# An antibody Fv against a DUF433 protein

An arginine in a short loop between helices marks this site on the DUF433 domain-containing protein of *Alkalilimnicola ehrlichii*. Every structure here, and every verdict on binding, was computed rather than measured.

Target: MPVIDRITSDPHILDGQPHIRGTQLTVRSIIDALIKYRNCERLLAEHPELDPEDVRAAAEFAANHADSRLAC

Starting Fv: VH: EVQLVQSGAEVKKPGSSVKVSCKASGGTSNVYVISWVRQAPGQGLEWMGGYLRLYGTANYAQKFQGRVTITADESTSTAYMELSSLRSEDTAVYYCARNVGSFDLENIALIQEGIYWGQGTLVTVSS VL: DIQMTQSPSSLSASVGDRVTITCRASQSIDDFLNWYQQKPGKAPKLLIYDADTLESGVPSRFSGSGSGTDFTLTISSLQPEDFATYYCQQDRPYLWTFGQGTKLEIK

Computed backbone of the complex, before any changes:
């Protein structure tokens, strides 16, 4: 639970989007950056303000929800 | 490996709508973006929008905002593009294309596996 | 958002010639640049992705280079089947941009 505890959702924050606990950094924004840079090393070189463990948590969250039915 | 088959050609009147389908067949992979691209006769390729499978949301080119809707049905592996308020300049071949990739969780990286294109669907808008 | 400009718009060449087509992005796109070949009545065919990686089954006479904003497609010795239109494309997910195309014709 410790790594997964980094991601939270609240309907009053960012329209319920998953985000890094205590921040305005959405999982979507981190994944968009990871897709732009293709890997964590390039992403962190361009965005040194990001915590590497938050990038990992966002990637794990996204990979687990890649099999989720969003429309169901 | 992945084959994309689009619905057949259509002839439409101005002011109507068209909905083109794009079905993936063959092996399945983790498709993360579905894009729609059109090409008017004698013209270049024009991106219309894309659908991000992960979040079930679409992003549209500004030119098409408000007229295009891109959706997907995961149970049938089929994507749809609907273009409304058709005009004669919307006469074009419409392509679907899919970026295919997966996350490498050990290295926190995106692994590209290819870009696959449908055969195209001719939509003719005439009175 | 990101503009892709190809040069030249068209060119004539003979079988056996070396051909170079360039593509410029309005801002850095790292190496997220694809090259396509398209023949009349056919869907675009991916030749090169990530600027310099050859797609499986594409002949080795095709090569790509560049990063950032300036990119090049090279065909080292033209064959009759290479006369087509070529497009560059920046490949950020769900935000694609195509160059206007380069028509390669038989001289």
């Amino acid at each position: 639970m410790p790594v997964i505890d980094r991601i939270t959702s609240d309907p009053h924050i960012l329209d319920g989007q998953p985000h890094i606990r205590g921040t305005q950094l959405t999982v979507r924004s981190i994944i968009d950056a990871l897709i732009k840079y293709r890997n964590c090393e390039r992403l962190l070189a361009e965005h040194p303000e990001l915590d590497p463990e938050d990038v990992r948590a966002a990637a794990e969250f996204a990979a687990n929800h890649a099999d989720s039915r969003l429309a169901c | 490996e992945v084959q994309l088959v689009q619905s057949g050609a259509e002839v439409k009147k101005p002011g109507s709508s068209v909905k083109v389908s794009c079905k993936a067949s063959g092996g399945t992979s983790n498709v993360y973006v579905i894009s729609w691209v059109r090409q008017a006769p004698g013209q270049g390729l024009e991106w219309m929008g894309g659908y991000l499978r992960l979040y079930g949301t679409a992003n549209y080119a500004q030119k098409f905002q408000g007229r295009v809707t891109i959706t997907a049905d995961e149970s049938t592996s089929t994507a749809y593009m609907e273009l409304s308020s058709l005009r004669s300049e919307d006469t074009a071949v419409y392509y679907c294309a899919r970026n295919v990739g997966s996350f490498d969780l050990e290295n926190i990286a995106l692994i590209q596996e290819g870009i696959y294109w449908g055969q195209g669907t001719l939509v003719t808008v005439s009175s | 958002d990101i503009q892709m400009t190809q040069s030249p718009s068209s060119l004539s060449a003979s079988v056996g010639d070396r051909v170079t087509i360039t593509c410029r992005a309005s801002q850095s796109i790292d190496d997220f640049l694809n090259w396509y070949q398209q023949k009349p009545g056919k869907a675009p065919k991916l030749l090169i992705y990530d600027a310099d990686t050859l797609e499986s089954g594409v002949p080795s006479r095709f090569s790509g280079s560049g990063s950032g904003t300036d990119f090049t497609l090279t065909i080292s010795s033209l064959q009759p089947e290479d006369f087509a239109t070529y497009y560059c494309q920046q490949d950020r997910p769900y935000l694609w941009t195509f160059g206007q195309g380069t028509k390669l014709e038989i001289k």

H: and L: mark the antibody's heavy and light chains, each numbered sequentially; unprefixed residues belong to the target. The starting design, which had no reliable modelled pose, was the first running best.

## H:F103T/H:I108V/L:Y94R

For H:F103T/H:I108V/L:Y94R, predicted affinity fell. The mutations shrank two hydrophobic CDR-H3 side chains and added a charge to CDR-L3. Neither design docked convincingly, so contacts could not explain the drop.

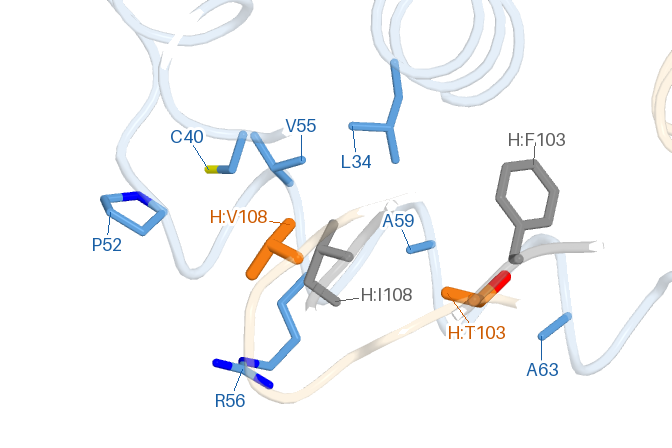
H:I108V and H:F103T near V55, R56 and A59, with old side chains gray, new ones orange and target residues blue. Throughout, dashed lines are the polar contacts of just the one model drawn; the text follows the consensus of the predictions, so the two can differ.

## H:F103S/H:L105D/H:A109F

The model suggested that H:F103S/H:L105D/H:A109F left affinity lower than before. CDR-H3 traded two hydrophobic residues for polar ones and gained a ring elsewhere, but its placement remained uncertain.

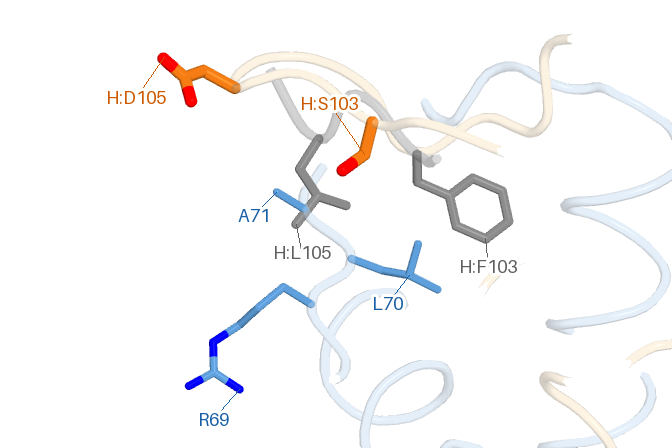
H:L105D and H:F103S near R69, L70 and A71, with the old binder overlaid on the new pose.

## H:L105E/H:I108L/L:D91E

H:L105E/H:I108L/L:D91E was likely detrimental to binding. One mutation introduced a charge and two were conservative; again there was no dependable interface to interpret.

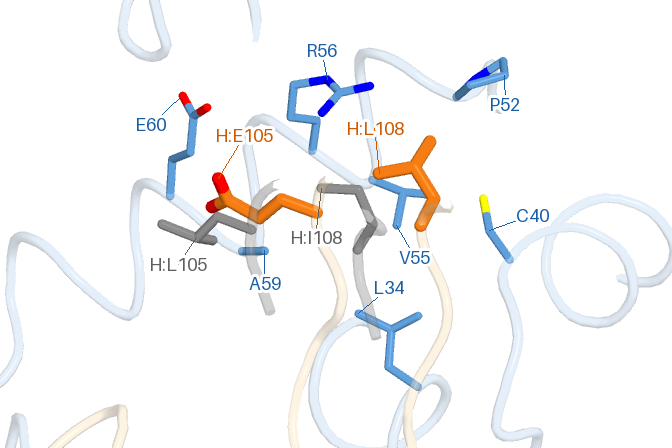
H:I108L and H:L105E near C40, V55, R56 and E60.

## H:E106Y/L:P93T/L:Y94R

With H:E106Y/L:P93T/L:Y94R, affinity probably decreased. CDR-H3 lost an acid, while CDR-L3 lost a proline and gained an arginine. The pose stayed unresolved, and the starting design remained the running best.

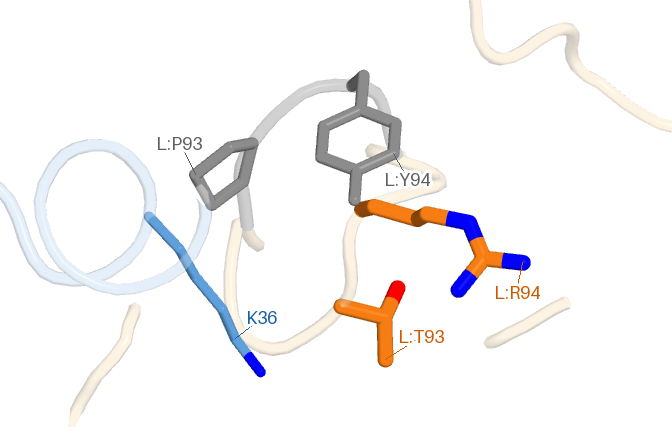
L:P93T and L:Y94R near K36, with the old binder overlaid on the new pose.

## L:R92D

With L:R92D, predicted binding improved greatly. A well-defined complex appeared, with the new CDR-L3 aspartate resting against K36. The arginine had plausibly been repelled by K36 and nearby R38, whereas an acid suited this basic patch. This variant became the running best.

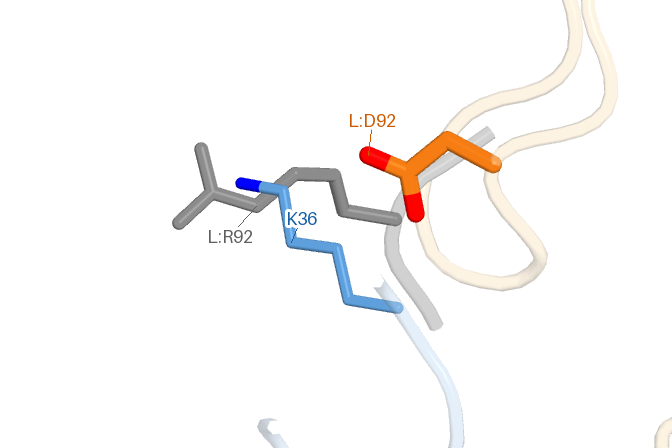
L:R92D beside K36.

## H:I108R

For H:I108R, computed affinity fell sharply. In CDR-H3, H:I108 had nestled among C40, P52, V55 and R56, with a main-chain hydrogen bond to C40. Arginine left no reliable pose, probably because a long, positive side chain suited neither the largely nonpolar pocket nor its neighbour R56.

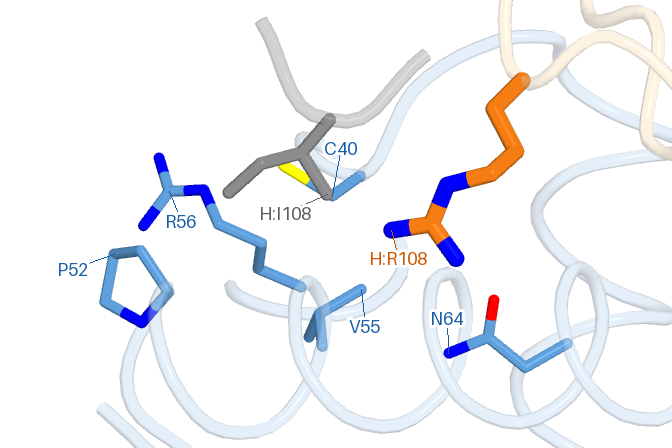
H:I108R near C40, P52, V55 and R56, with the variant overlaid on the earlier pose.

## H:G56N/H:F103Y/L:D91E

The model suggested that H:G56N/H:F103Y/L:D91E left affinity far lower. H:G56 had grazed R69, H:F103 had lain against I31, L34 and A59, and L:D91 had held R38 through a salt bridge and a backbone hydrogen bond. The variant no longer docked convincingly. A buried hydroxyl or an overlong acid could have been responsible, but neither was tested alone.

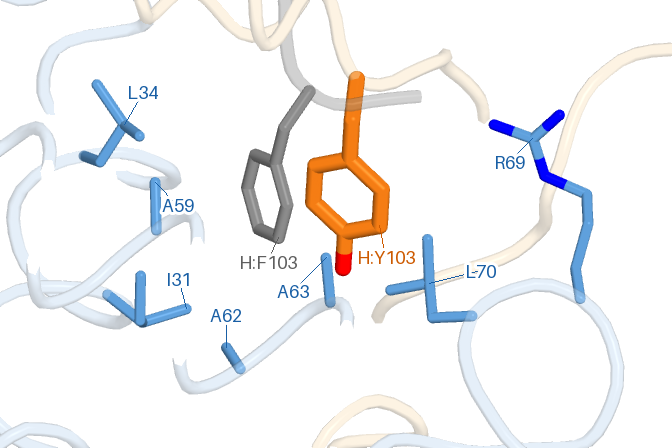
H:F103Y near I31, L34 and A59.

## H:N30S/L:D30T/L:P93R

H:N30S/L:D30T/L:P93R was likely harmful to binding. H:N30 had only brushed A63, but L:D30 had formed a salt bridge with R42, and L:P93 had leaned on I35. The pose became uncertain, perhaps because removing an acid and adding an arginine disfavoured this basic surface.

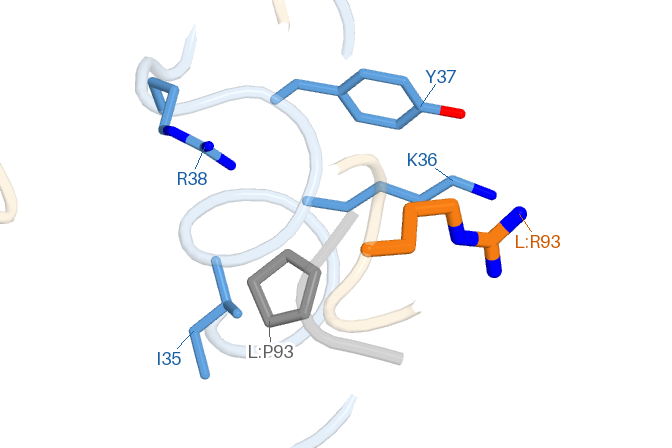
L:P93R near I35, K36 and R38, with the variant overlaid on the earlier pose.

## H:Y55F/L:F32N/L:Y94L

With H:Y55F/L:F32N/L:Y94L, affinity probably increased. In CDR-H2, H:Y55 had hydrogen-bonded to D32 and the R28 backbone; phenylalanine gave up those bonds and packed against R28, I31 and A62. L:F32 had rested on Y37 and R38, whereas asparagine hydrogen-bonded to R38 and the K36 backbone. L:L94 retained the tyrosine's packing on D32 and I35 without its hydrogen bond.

Nearby, H:T57 and H:N59 gained hydrogen bonds to R28. The polar contacts had been redistributed, though no single mutation could take credit. All three were carried forward.

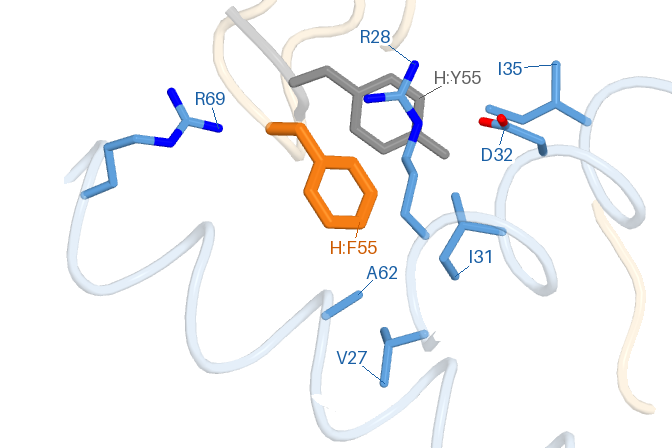
H:Y55F near R28, I31, D32 and A62.

## H:L52Y/H:L105Y/H:A109F

With H:L52Y/H:L105Y/H:A109F, predicted binding suffered badly. H:L52 had touched R28 and I35, H:L105 had covered A59 and E60, and H:A109 had sat against N39. Aromatic rings at all three positions left no credible pose, suggesting crowding at one or more.

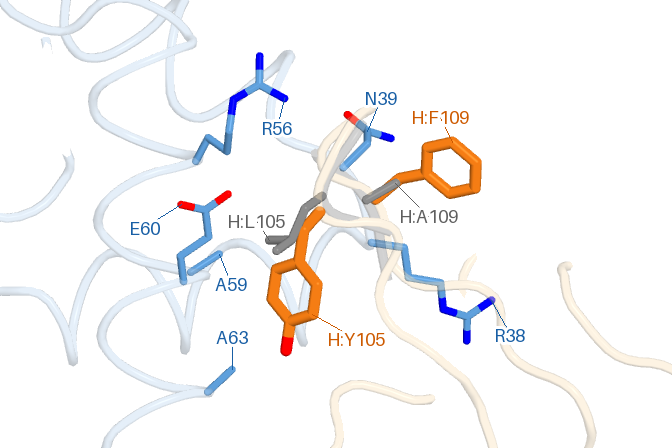
H:L105Y and H:A109F near N39, R56, A59 and E60.

## H:R53S/H:Q112R/L:L94Y

For H:R53S/H:Q112R/L:L94Y, modelled affinity fell steeply. H:S53 preserved the backbone hydrogen bond to R69. H:Q112 had packed against R38, but arginine found no stable partner there, possibly through charge repulsion. The restored L:Y94 hydrogen-bonded to R28 and D32, yet left I35, while L:N32 lost its bond to K36. New hydrogen bonds alone were no guarantee of a better design.

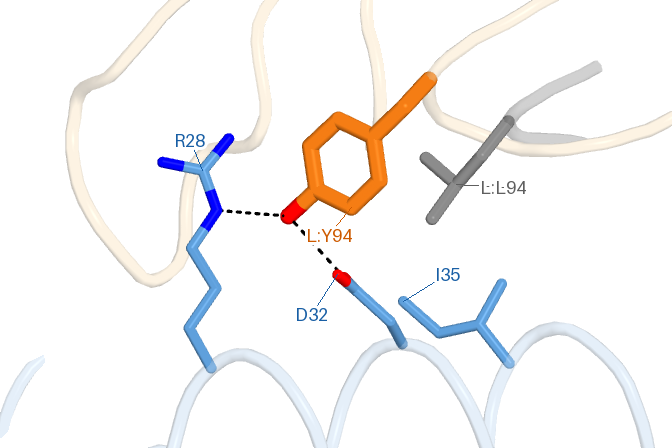
L:L94Y near R28, D32 and I35.

## H:L52H/H:F55A/H:A109Q

The model suggested that H:L52H/H:F55A/H:A109Q weakened binding. Histidine exchanged packing on R28 and I35 for a hydrogen bond to D32. H:A55 still touched R28 but no longer reached I31 or A62, and H:Q109 stayed against N39. Lost hydrophobic contact was a plausible cause.

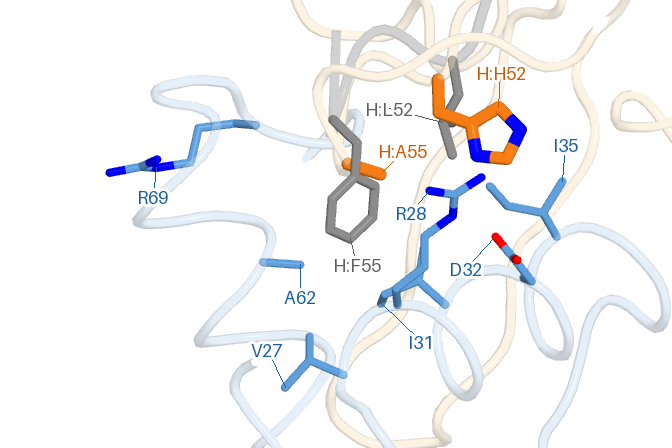
H:L52H and H:F55A near R28, I31, D32 and I35.

## H:T57S/H:L105F/L:L94F

H:T57S/H:L105F/L:L94F was likely unfavourable for binding. All three positions kept their partners, L:F94 also reached K36, and L:D92 gained a salt bridge to that lysine. However, CDR-H2 lost contacts with R28 and R69. These mixed changes did not clearly explain the decline.

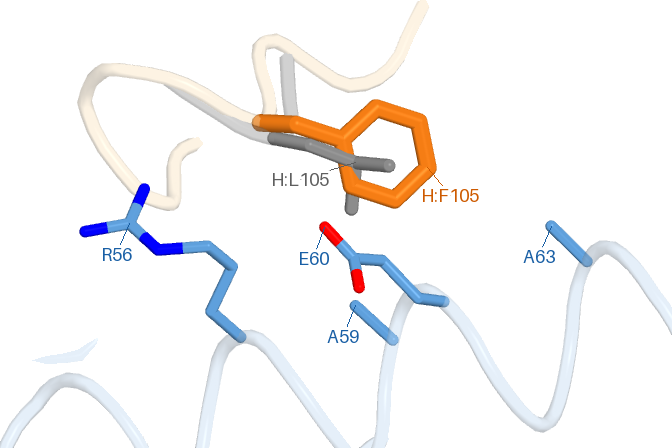
H:L105F near R56, A59, E60 and A63.

## H:G101F/H:I108V/L:D30Y

With H:G101F/H:I108V/L:D30Y, affinity probably rose. H:G101 had lacked a steady contact, whereas phenylalanine packed against R38. The smaller H:V108 lost P52 but stayed against C40, V55 and R56, with a main-chain hydrogen bond to C40. In CDR-L1, L:Y30 exchanged the R42 salt bridge for packing on Y37, R42 and E46, plus a hydrogen bond to E46.

H:N30 also gained hydrogen bonds to A66 and D67. The new rings may have helped by covering more surface, although their effects were not isolated. This variant became the running best.

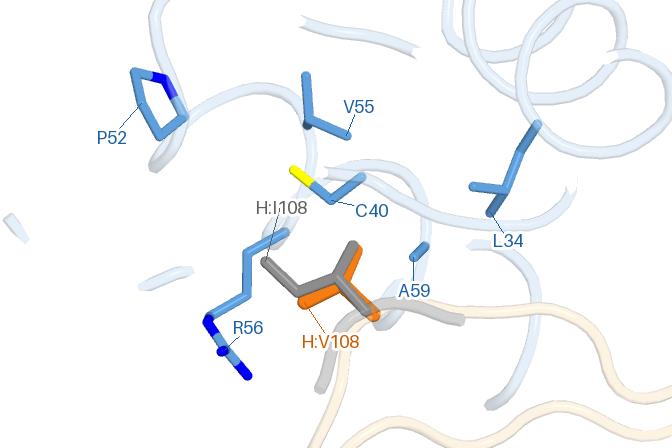
H:I108V near C40, P52, V55 and R56.

## H:L54Y/H:N107S/L:L94M

With H:L54Y/H:N107S/L:L94M, predicted binding suffered severely. H:Y54 kept the leucine's packing on A66 and L70 and reached A62, but lost the main-chain hydrogen bond with L70. Position H:107 still only skimmed C40, while L:M94 lost hold of D32 and I35. L:Y30 also slipped from Y37 and E46, suggesting a wider disturbance.

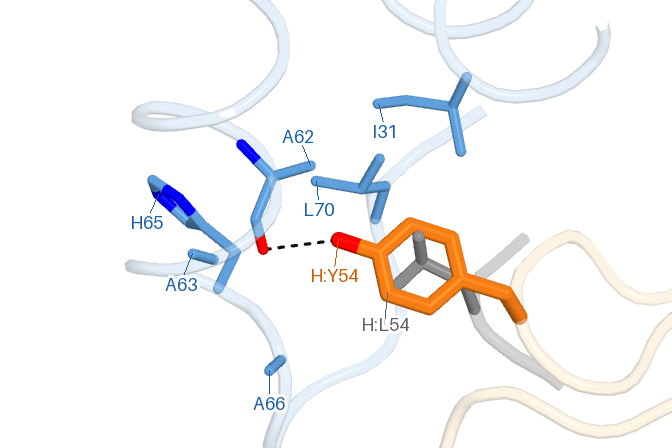
H:L54Y near A62, A66 and L70.

## The final design

The best design overall combined H:Y55F/H:G101F/H:I108V with L:D30Y/L:F32N/L:R92D/L:Y94L. It had a confidently modelled interface and was predicted to bind far better than the start.

Final Fv: VH: EVQLVQSGAEVKKPGSSVKVSCKASGGTSNVYVISWVRQAPGQGLEWMGGYLRLFGTANYAQKFQGRVTITADESTSTAYMELSSLRSEDTAVYYCARNVFSFDLENVALIQEGIYWGQGTLVTVSS VL: DIQMTQSPSSLSASVGDRVTITCRASQSIYDNLNWYQQKPGKAPKLLIYDADTLESGVPSRFSGSGSGTDFTLTISSLQPEDFATYYCQQDDPLLWTFGQGTKLEIK

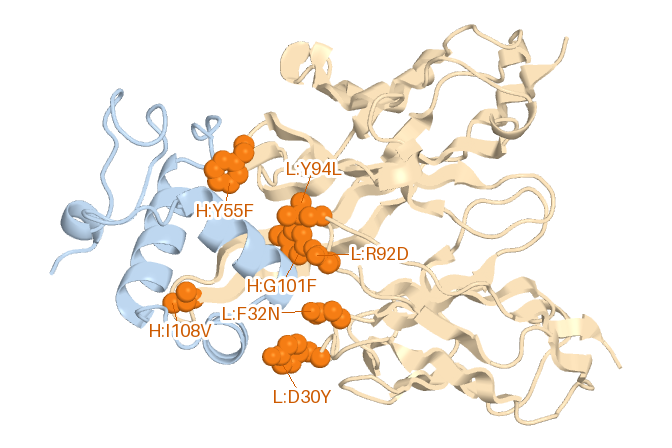
The final complex, with the target pale blue, the binder pale orange and mutated side chains as orange spheres.

## What this target wants

The predictions favoured acids facing the basic stretch of K36, R38 and R42: L:D92, L:D91 and L:D31, respectively. R38, the loop arginine, was also flanked by H:F101 and L:N32 and made a main-chain bond with H:L110, while L:Y30 covered Y37 and E46.

Along the helices, the favoured side chains were hydrophobic: phenylalanines at H:55 and H:103 against I31, leucines at H:52, H:110 and L:94 around I35, H:L105 over A59, and valine or isoleucine at H:108 beside V55. H:N30, H:R53 and H:L54 held the A66–L70 loop through hydrogen bonds.

The clearest things to avoid were arginines at L:92 and H:108, each compared in isolation. Larger rings in place of the interface leucines also accompanied predicted losses, though always alongside other mutations.